# Side-chain edits at the interface of a minibinder with a PadR family regulator

The target was a PadR family transcriptional regulator from Nocardioides.

Target sequence: TLSRMTGRDVGASRETLLMRGVLDMCVLAILEGEPLHAYGLVQRLQECGFSAVSYGTVYPLVTRLKKQGLVDQTLEESPSGPARNVLQVNRSGRTALRLWSEQWHRTTEITRRALSASQETRGNENHVS

Starting binder sequence: SENELAREMIEAVEAGGGSLSMEEYVRIFVEIYRRHDVSPDDFLIITMMVFDEFGVDFDEDDLEAFLDELAN

Folding the sequences together gives this model.
């Protein structure tokens, strides 16, 4: 029973959790480079290395970004068929992207320093012996 | 997979050229769904996302039509 409860938590991929934590920022960055419809955004994320990301993962995120006023949607003609809603980052979204990118940079620096301290401890023990 | 389901549904909308009725969407999307290993809840979420991408209105009567067809 206890193992079953903790097994569900332990079974989650660490990499997946980390990538979900940065996905908002990556979506804004991709859309800043090129306006895209939602399915095109999923494909671009997968090309960037989010290989497990799905339409069902991206849609609620895009909906939230639109609700926060960071992304706009426009119904535009498509060369491959009927008109489609194209997503575009707006001025507020570009401001958020810059802020989130700075926060991410600081977070990676803090993490890198902590990880380096752990490796220094193991290295020092090896030299002493 | 969910991505393969979404792809087929999007291709069906493209092939219809924007002329499909809601009744046609219900039949076509549920037929596609039955060929994939995706939960009914995930299928309905994806359906709403595809309709949103193409600007197709989706209301409670439409949802009921999908639920009725899924029950067949």
């Amino acid at each position: 029973t206890l193992s079953r409860m903790t097994g569900r938590d332990v079974g989650a991929s660490r990499e997946t959790l980390l990538m979900r934590g940065v996905l908002d920022m990556c979506v804004l960055a991709i859309l800043e480079g090129e306006p895209l419809h939602a399915y095109g955004l999923v494909q671009r994320l997968q090309e960037c290395g989010f290989s497990a990301v799905s339409y069902g993962t991206v849609y609620p995120l895009v909906t939230r970004l639109k609700k926060q006023g960071l992304v706009d949607q426009t119904l535009e003609e498509s060369p491959s068929g009927p008109a489609r809603n194209v997503l575009q980052v707006n001025r507020s979204g570009r401001t958020a992207l810059r802020l989130w990118s700075e926060q991410w940079h600081r977070t990676t620096e803090i993490t890198r320093r902590a990880l380096s301290a752990s490796q220094e401890t193991r290295g020092n023990e090896n030299h002493v012996s | 997979s969910e991505n393969e389901l979404a792809r087929e549904m999007i291709e069906a909308v493209e092939a219809g050229g924007g002329s499909l009725s809601m009744e046609e969407y219900v039949r076509i999307f549920v037929e596609i769904y039955r060929r994939h290993d995706v939960s009914p809840d995930d299928f309905l979420i994806i359906t709403m996302m595809v309709f949103d991408e193409f600007g197709v209105d989706f209301d409670e009567d439409d949802l009921e039509a999908f639920l009725d067809e899924l029950a067949n």

All structures and binding outcomes were computed, and none was tested by experiment.

## Binder helices 1 and 3 opposite the target's tyrosines

Together, p.Val50Tyr and p.Glu53Trp in binder helix 3 sharply decreased predicted affinity. Glu53 had formed a salt bridge with target Arg84 and hydrogen bonds with target His37, Tyr55 and the backbones of Tyr39 and Asn85, whereas Val50 had no stable contact. The mutant could not be placed reliably. Loss of the polar network was a plausible cause, as was the added bulk. The starting design remained the current lead.

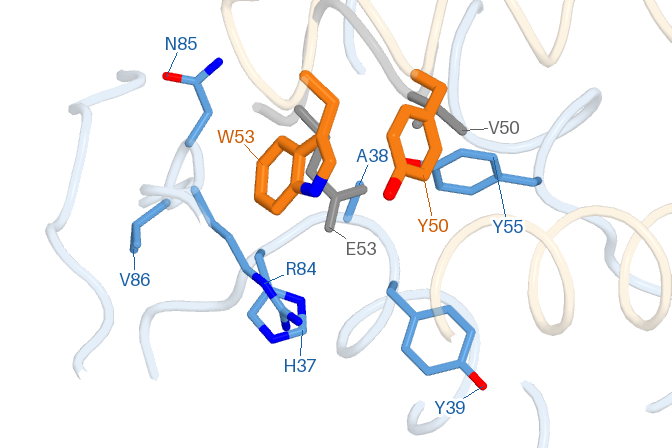
Binder edits p.Val50Tyr and p.Glu53Trp near target His37, Tyr39 and Arg84, with old side chains gray, new ones orange and target residues blue. Dashes in these pictures mark polar contacts in a single prediction; only those that persist from model to model count as bonds in the text.

The mutant carrying p.Asn3His in helix 1 and p.Ser21Thr in a loop was predicted to bind more tightly and became the current lead. Asn3 had contacted target Ser54 and the backbone of Val53. His3 instead hydrogen-bonded to target Tyr39 and Tyr55 and lay against Tyr39 and Gln43. Binder Ala6 and Arg7 also reached Tyr39, although hydrogen bonds to target Ser54 and His37 were lost. Position 21 made no lasting contact, so the polar histidine ring was the likelier contributor, but it was not tested alone.

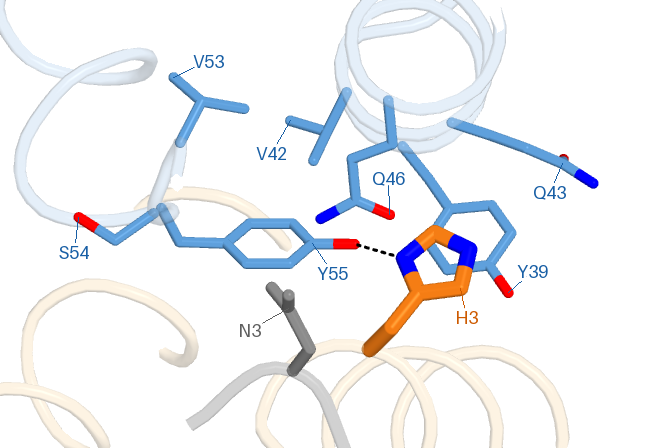
Binder edit p.Asn3His with target Tyr39, Gln43, Ser54 and Tyr55.

Computed binding fell steeply with p.His3Ile and the helix 3 edit p.Phe54Asp. Isoleucine could not supply the histidine's hydrogen bonds, and aspartate replaced an aromatic ring that had rested on target Pro82 and Arg84. Either loss may have mattered, and the modelled complex was too uncertain to distinguish them.

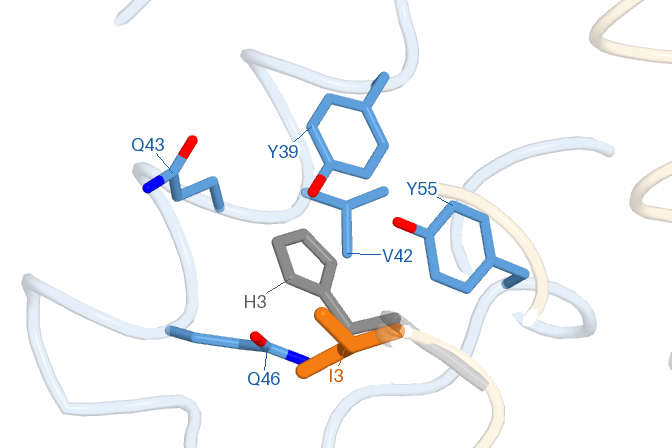
Binder edit p.His3Ile, overlaid on the earlier design's pose, with target Tyr39, Gln43 and Tyr55.

Combining p.Ile10Asp in helix 1 with p.Asp52Gln in helix 3 was predicted to impair binding severely. Ile10 had offered target Tyr39 a nonpolar surface, while Asp52 had hydrogen-bonded to target Tyr59 and formed a salt bridge with Lys66. No dependable arrangement emerged, possibly because charge was added at a packing site and removed from an ion pair.

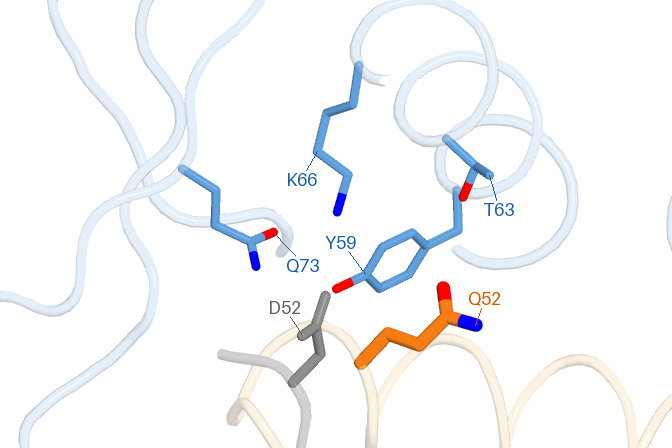
Binder edit p.Asp52Gln with target Tyr59 and Lys66.

Paired instead with p.Phe54Leu, p.Asp52Gln again came out far behind in the prediction. The binder's placement was once more unresolved. Leucine kept position 54 hydrophobic but lacked a flat ring to lay against target Pro82 and Arg84. The recurrence cast suspicion on Gln52 without isolating its effect.

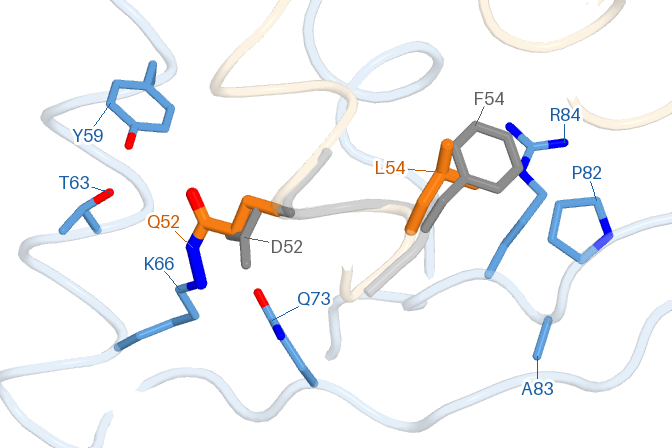
Binder edits p.Asp52Gln and p.Phe54Leu with target Tyr59, Lys66, Pro82 and Arg84.

In helix 1, p.Glu2Arg with p.Arg7Asn greatly decreased predicted affinity. Glu2 had lain against target Tyr55 and hydrogen-bonded to its backbone, and Arg7 had rested on target Tyr39. The replacements only grazed these residues, while binder His3 shifted its packing from target Tyr39 and Gln43 to Gln46. The charge reversal and shorter side chain together appeared to loosen the helix's hold on the tyrosines.

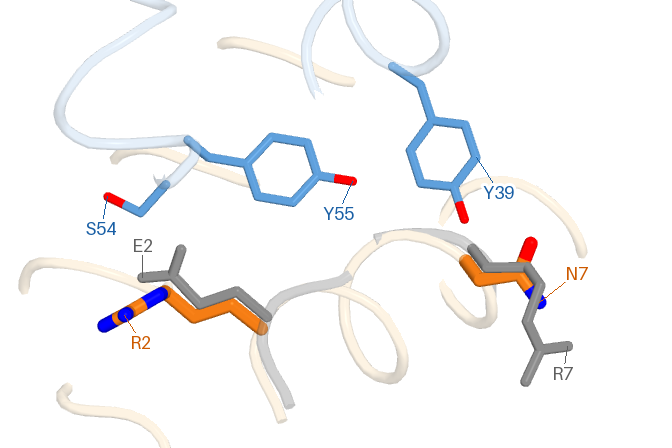
Binder edits p.Glu2Arg and p.Arg7Asn with target Tyr39, Ser54 and Tyr55.

## Binder helix 3 and the target's Pro82 loop

With p.Gly17Tyr in a loop and p.Glu53Tyr in helix 3, the binder was predicted to bind more weakly. Tyr17 settled against target Pro82, which glycine had scarcely reached. Tyr53 retained packing but lost the salt bridge to target Arg84 and the hydrogen bond to the Tyr39 backbone, and binder His3 and Arg7 lost their packing with Tyr39. The added loop contact apparently did not offset these losses.

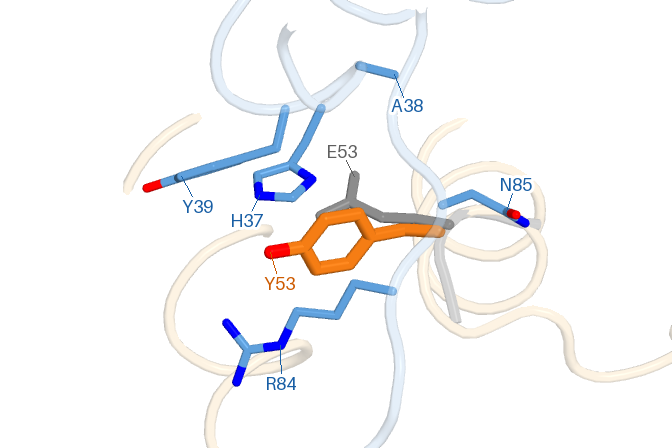
Binder edit p.Glu53Tyr with target His37, Tyr39 and Arg84.

Computed binding also went down with p.Ile46Leu alone, in helix 3. Both isomers contacted target Tyr55, so the contacts did not explain the result. Moving the branch away from the β-carbon may have worsened the fit against the ring.

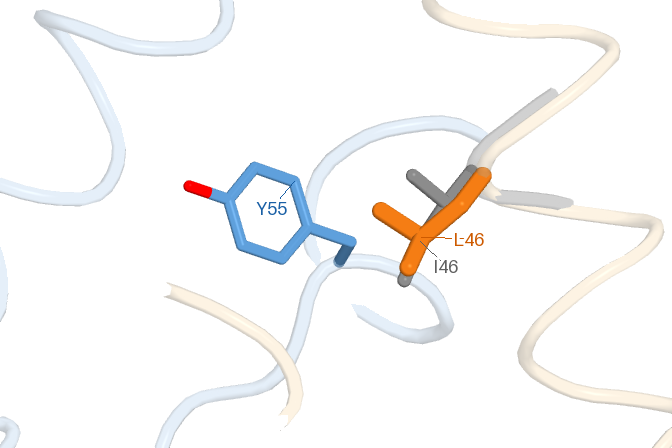
Binder edit p.Ile46Leu beside target Tyr55.

The helix 3 edit p.Met48Gln left predicted affinity essentially unchanged. Glutamine lay against target Tyr59, which methionine had only brushed at this stage. The closer contact brought no evident benefit, and the current lead kept Met48.

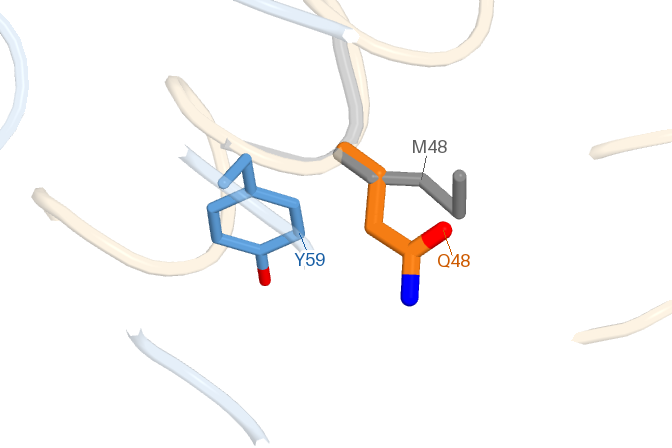
Binder edit p.Met48Gln beside target Tyr59.

On its own, p.Glu53Leu was predicted to impair binding. Leucine sat against target His37, Tyr39 and Arg84 and preserved the main-chain hydrogen bond with Asn85. However, the Arg84 salt bridge and the bond to the Tyr39 backbone disappeared, as did the packing of binder His3 and Arg7 against Tyr39. This suggested that nonpolar contact could not replace the carboxylate.

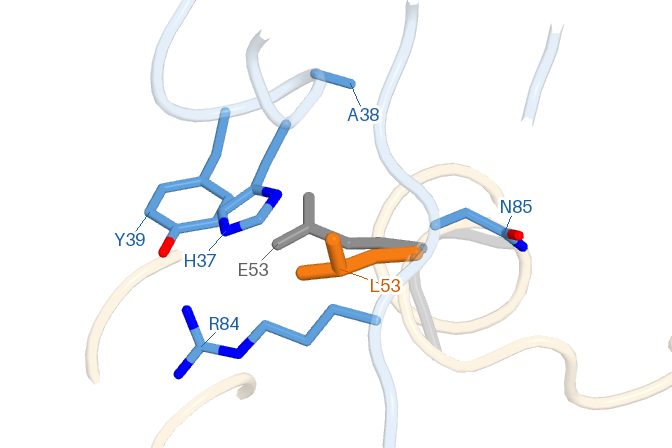
Binder edit p.Glu53Leu with target His37, Tyr39, Arg84 and Asn85.

Predicted affinity increased with p.Glu14Ile in helix 1 and p.Leu20Phe in a loop, and both entered the current lead. Glu14 had contacted target Ser80 and Pro82 and formed a salt bridge with Arg84, whereas Ile14 kept only the Pro82 contact. Neither residue at position 20 consistently met the target. A hydrophobic partner may have suited the proline, or Phe20 may have stabilized the binder, but the contacts did not settle this.

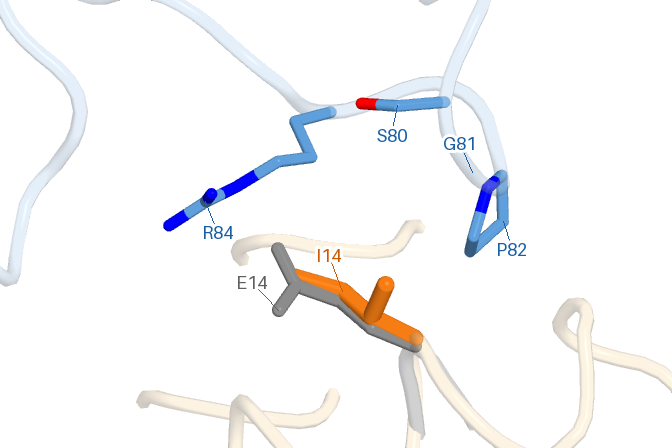
Binder edit p.Glu14Ile with target Ser80, Pro82 and Arg84.

The mutant combining p.Glu2Leu and p.Glu53Leu fell far behind the current lead in the prediction. It lacked the carboxylates that had tied helix 1 to the target's Tyr55 backbone and helix 3 to target Arg84 and the Tyr39 backbone. No reliable binding geometry was found, consistent with weakened anchoring of both helices.

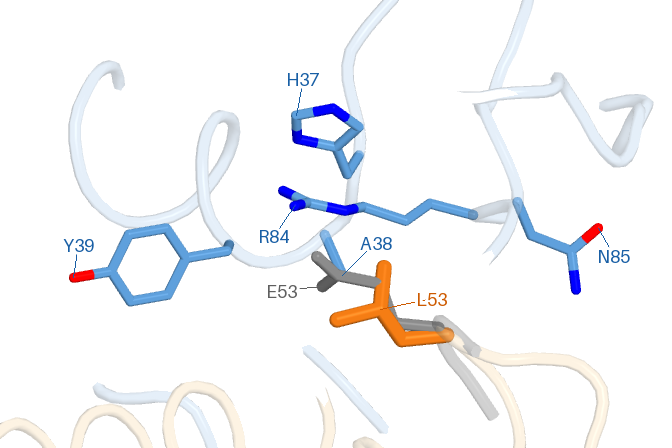
Binder edit p.Glu53Leu near target Ala38, Tyr39 and Arg84.

The single edit p.Ile46Val was predicted to improve binding and was carried forward. Valine contacted target Tyr55 just as isoleucine and leucine had, leaving the gain unexplained by that contact. The predicted order of valine, isoleucine and then leucine suggested a preference for a compact, β-branched side chain.

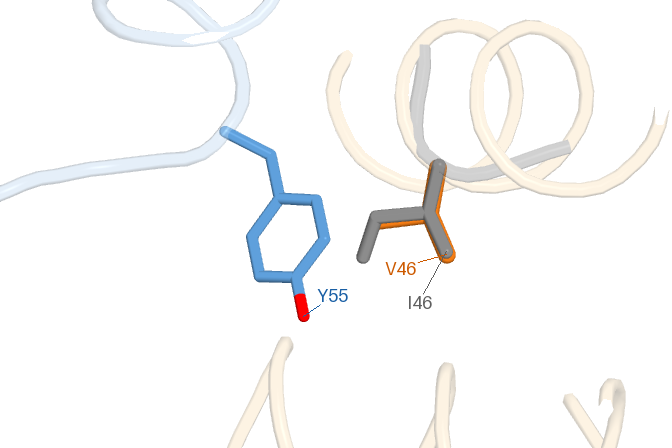
Binder edit p.Ile46Val beside target Tyr55.

## The start of binder helix 1 and the end of helix 3

Computed binding dropped sharply with p.Glu2Met. Methionine still lay against target Tyr55 but lost the hydrogen bond to its backbone, and a salt bridge gained between binder Asp52 and target Lys66 did not compensate. As the arginine and leucine mutants had hinted, position 2 seemed to need a good hydrogen-bond acceptor.

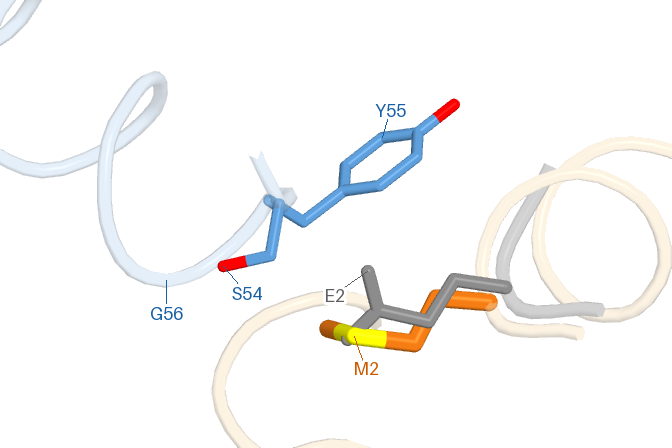
Binder edit p.Glu2Met with target Ser54, Tyr55 and Gly56.

A mutant with p.His3Glu and the helix 2 edit p.Ile28Glu was predicted to bind much more weakly. His3 had hydrogen-bonded to target Tyr39 and Tyr55 and nestled against them, Val42 and Gln43. Glu3 merely skimmed Tyr39, Gln43 and Gln46, and binder Ile45 lost its contact with Tyr55. Position 28 had no persistent target contact, but a charge there could also have disturbed the binder's fold.

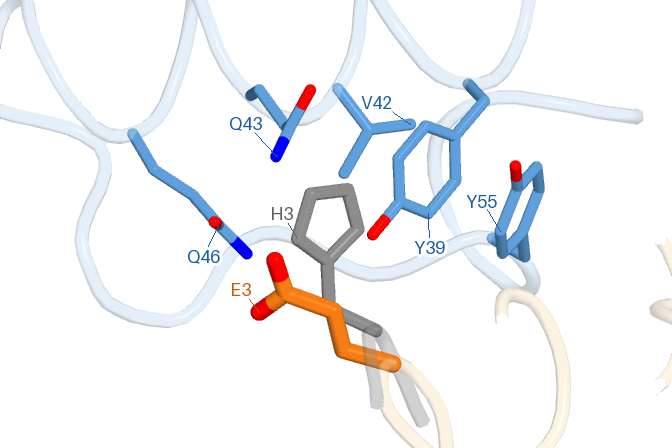
Binder edit p.His3Glu with target Tyr39, Val42, Gln43 and Tyr55.

Introducing p.Ala6Lys in helix 1 alongside p.Glu53Tyr caused a large decrease in predicted affinity. Lys6 kept alanine's contacts with target Tyr39 and Tyr55 and added a hydrogen bond to the latter, but binder Glu2 lost its bond to Tyr55 and His3 its bond to Tyr39. Tyr53 gave up the salt bridge to target Arg84 and the bonds to His37 and the Ala38 and Tyr39 backbones. Crowding by lysine may have compounded the loss of the carboxylate.

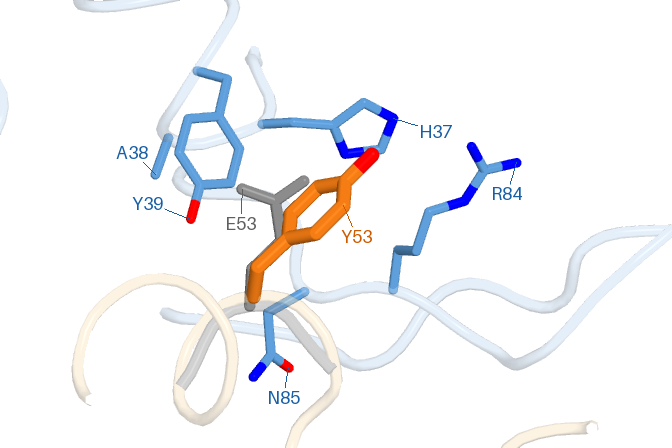
Binder edit p.Glu53Tyr with target His37, Ala38, Tyr39 and Arg84.

The pair p.Arg7Met and p.Phe54Glu was predicted to impair binding greatly. Arg7 had leaned on target Tyr39, and Phe54 on target Pro82 and Arg84. The mutant's position was too uncertain to assign new contacts. As with aspartate, an acid at position 54 seemed a poor substitute for the ring despite the nearby arginine, although neither was tested alone.

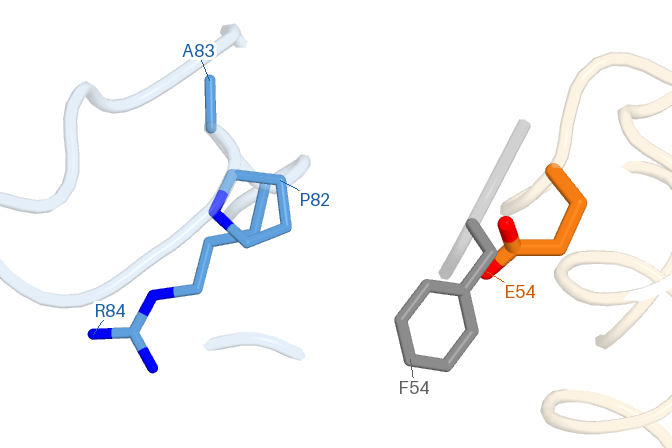
Binder edit p.Phe54Glu with target Pro82, Ala83 and Arg84.

With p.Met49Ala in helix 3 and p.Phe58Tyr in a loop, computed binding went far down. Met49 had spanned target Ala38, Tyr55 and Tyr59, and alanine no longer reached Ala38. Binder His3 also lost its hold on Tyr55, and binder Ala6 its contact with target Tyr39. Either ring at position 58 only grazed Tyr59, making the loss of methionine's bulk the likelier, though unproven, cause.

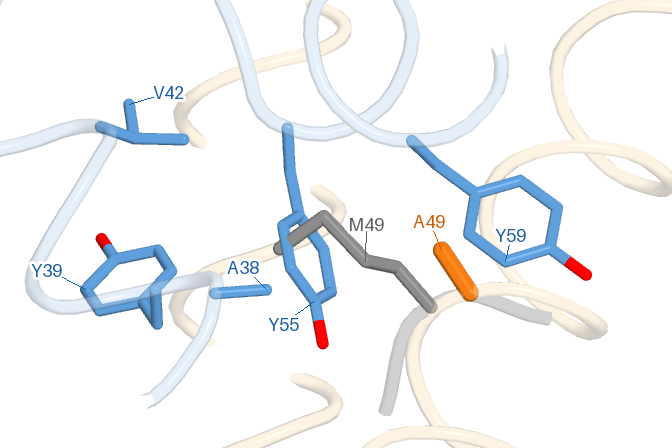
Binder edit p.Met49Ala with target Ala38, Tyr55 and Tyr59.

## The interface as a whole

The best design carried p.Asn3His, p.Glu14Ile, p.Leu20Phe, p.Ser21Thr and p.Ile46Val. It was predicted to bind far more tightly than the starting design, and its interface was modelled with confidence.

Final binder sequence: SEHELAREMIEAVIAGGGSFTMEEYVRIFVEIYRRHDVSPDDFLIVTMMVFDEFGVDFDEDDLEAFLDELAN

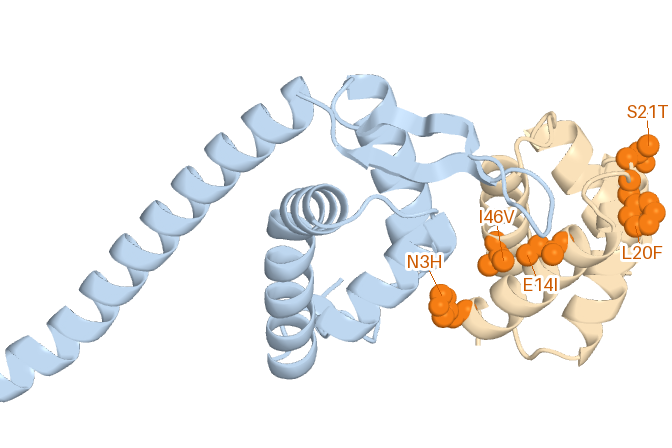
The whole final complex, with the target pale blue, the binder pale orange and side chains differing from the start as orange spheres.

The predictions favored a binder that covered target Tyr39, Tyr55 and Tyr59 while keeping specific polar anchors. On binder helix 1, this meant glutamate at position 2 for the Tyr55 backbone and histidine at 3 bridging Tyr39 and Tyr55. Binder Ala6, Arg7 and Ile10 lined Tyr39, and the nonpolar Ile14 met target Pro82.

On binder helix 3, the favored surface was hydrophobic, with Ile45, a compact Val46 and a long Met49, while position 48 tolerated glutamine. Binder Asp52 hydrogen-bonded to target Tyr59, the Glu53 carboxylate engaged target His37, Arg84 and the Ala38 and Tyr39 backbones, and the aromatic Phe54 covered target Pro82 and Arg84.

The clearest changes to avoid, because single edits isolated them, were nonpolar replacement of binder Glu2 or Glu53 and leucine at 46. Paired edits argued less directly against replacing His3, Arg7, Asp52 or Phe54, enlarging Ala6, placing a charge at 10 or shortening Met49. Added packing did not make up for a lost anchoring carboxylate in these predictions.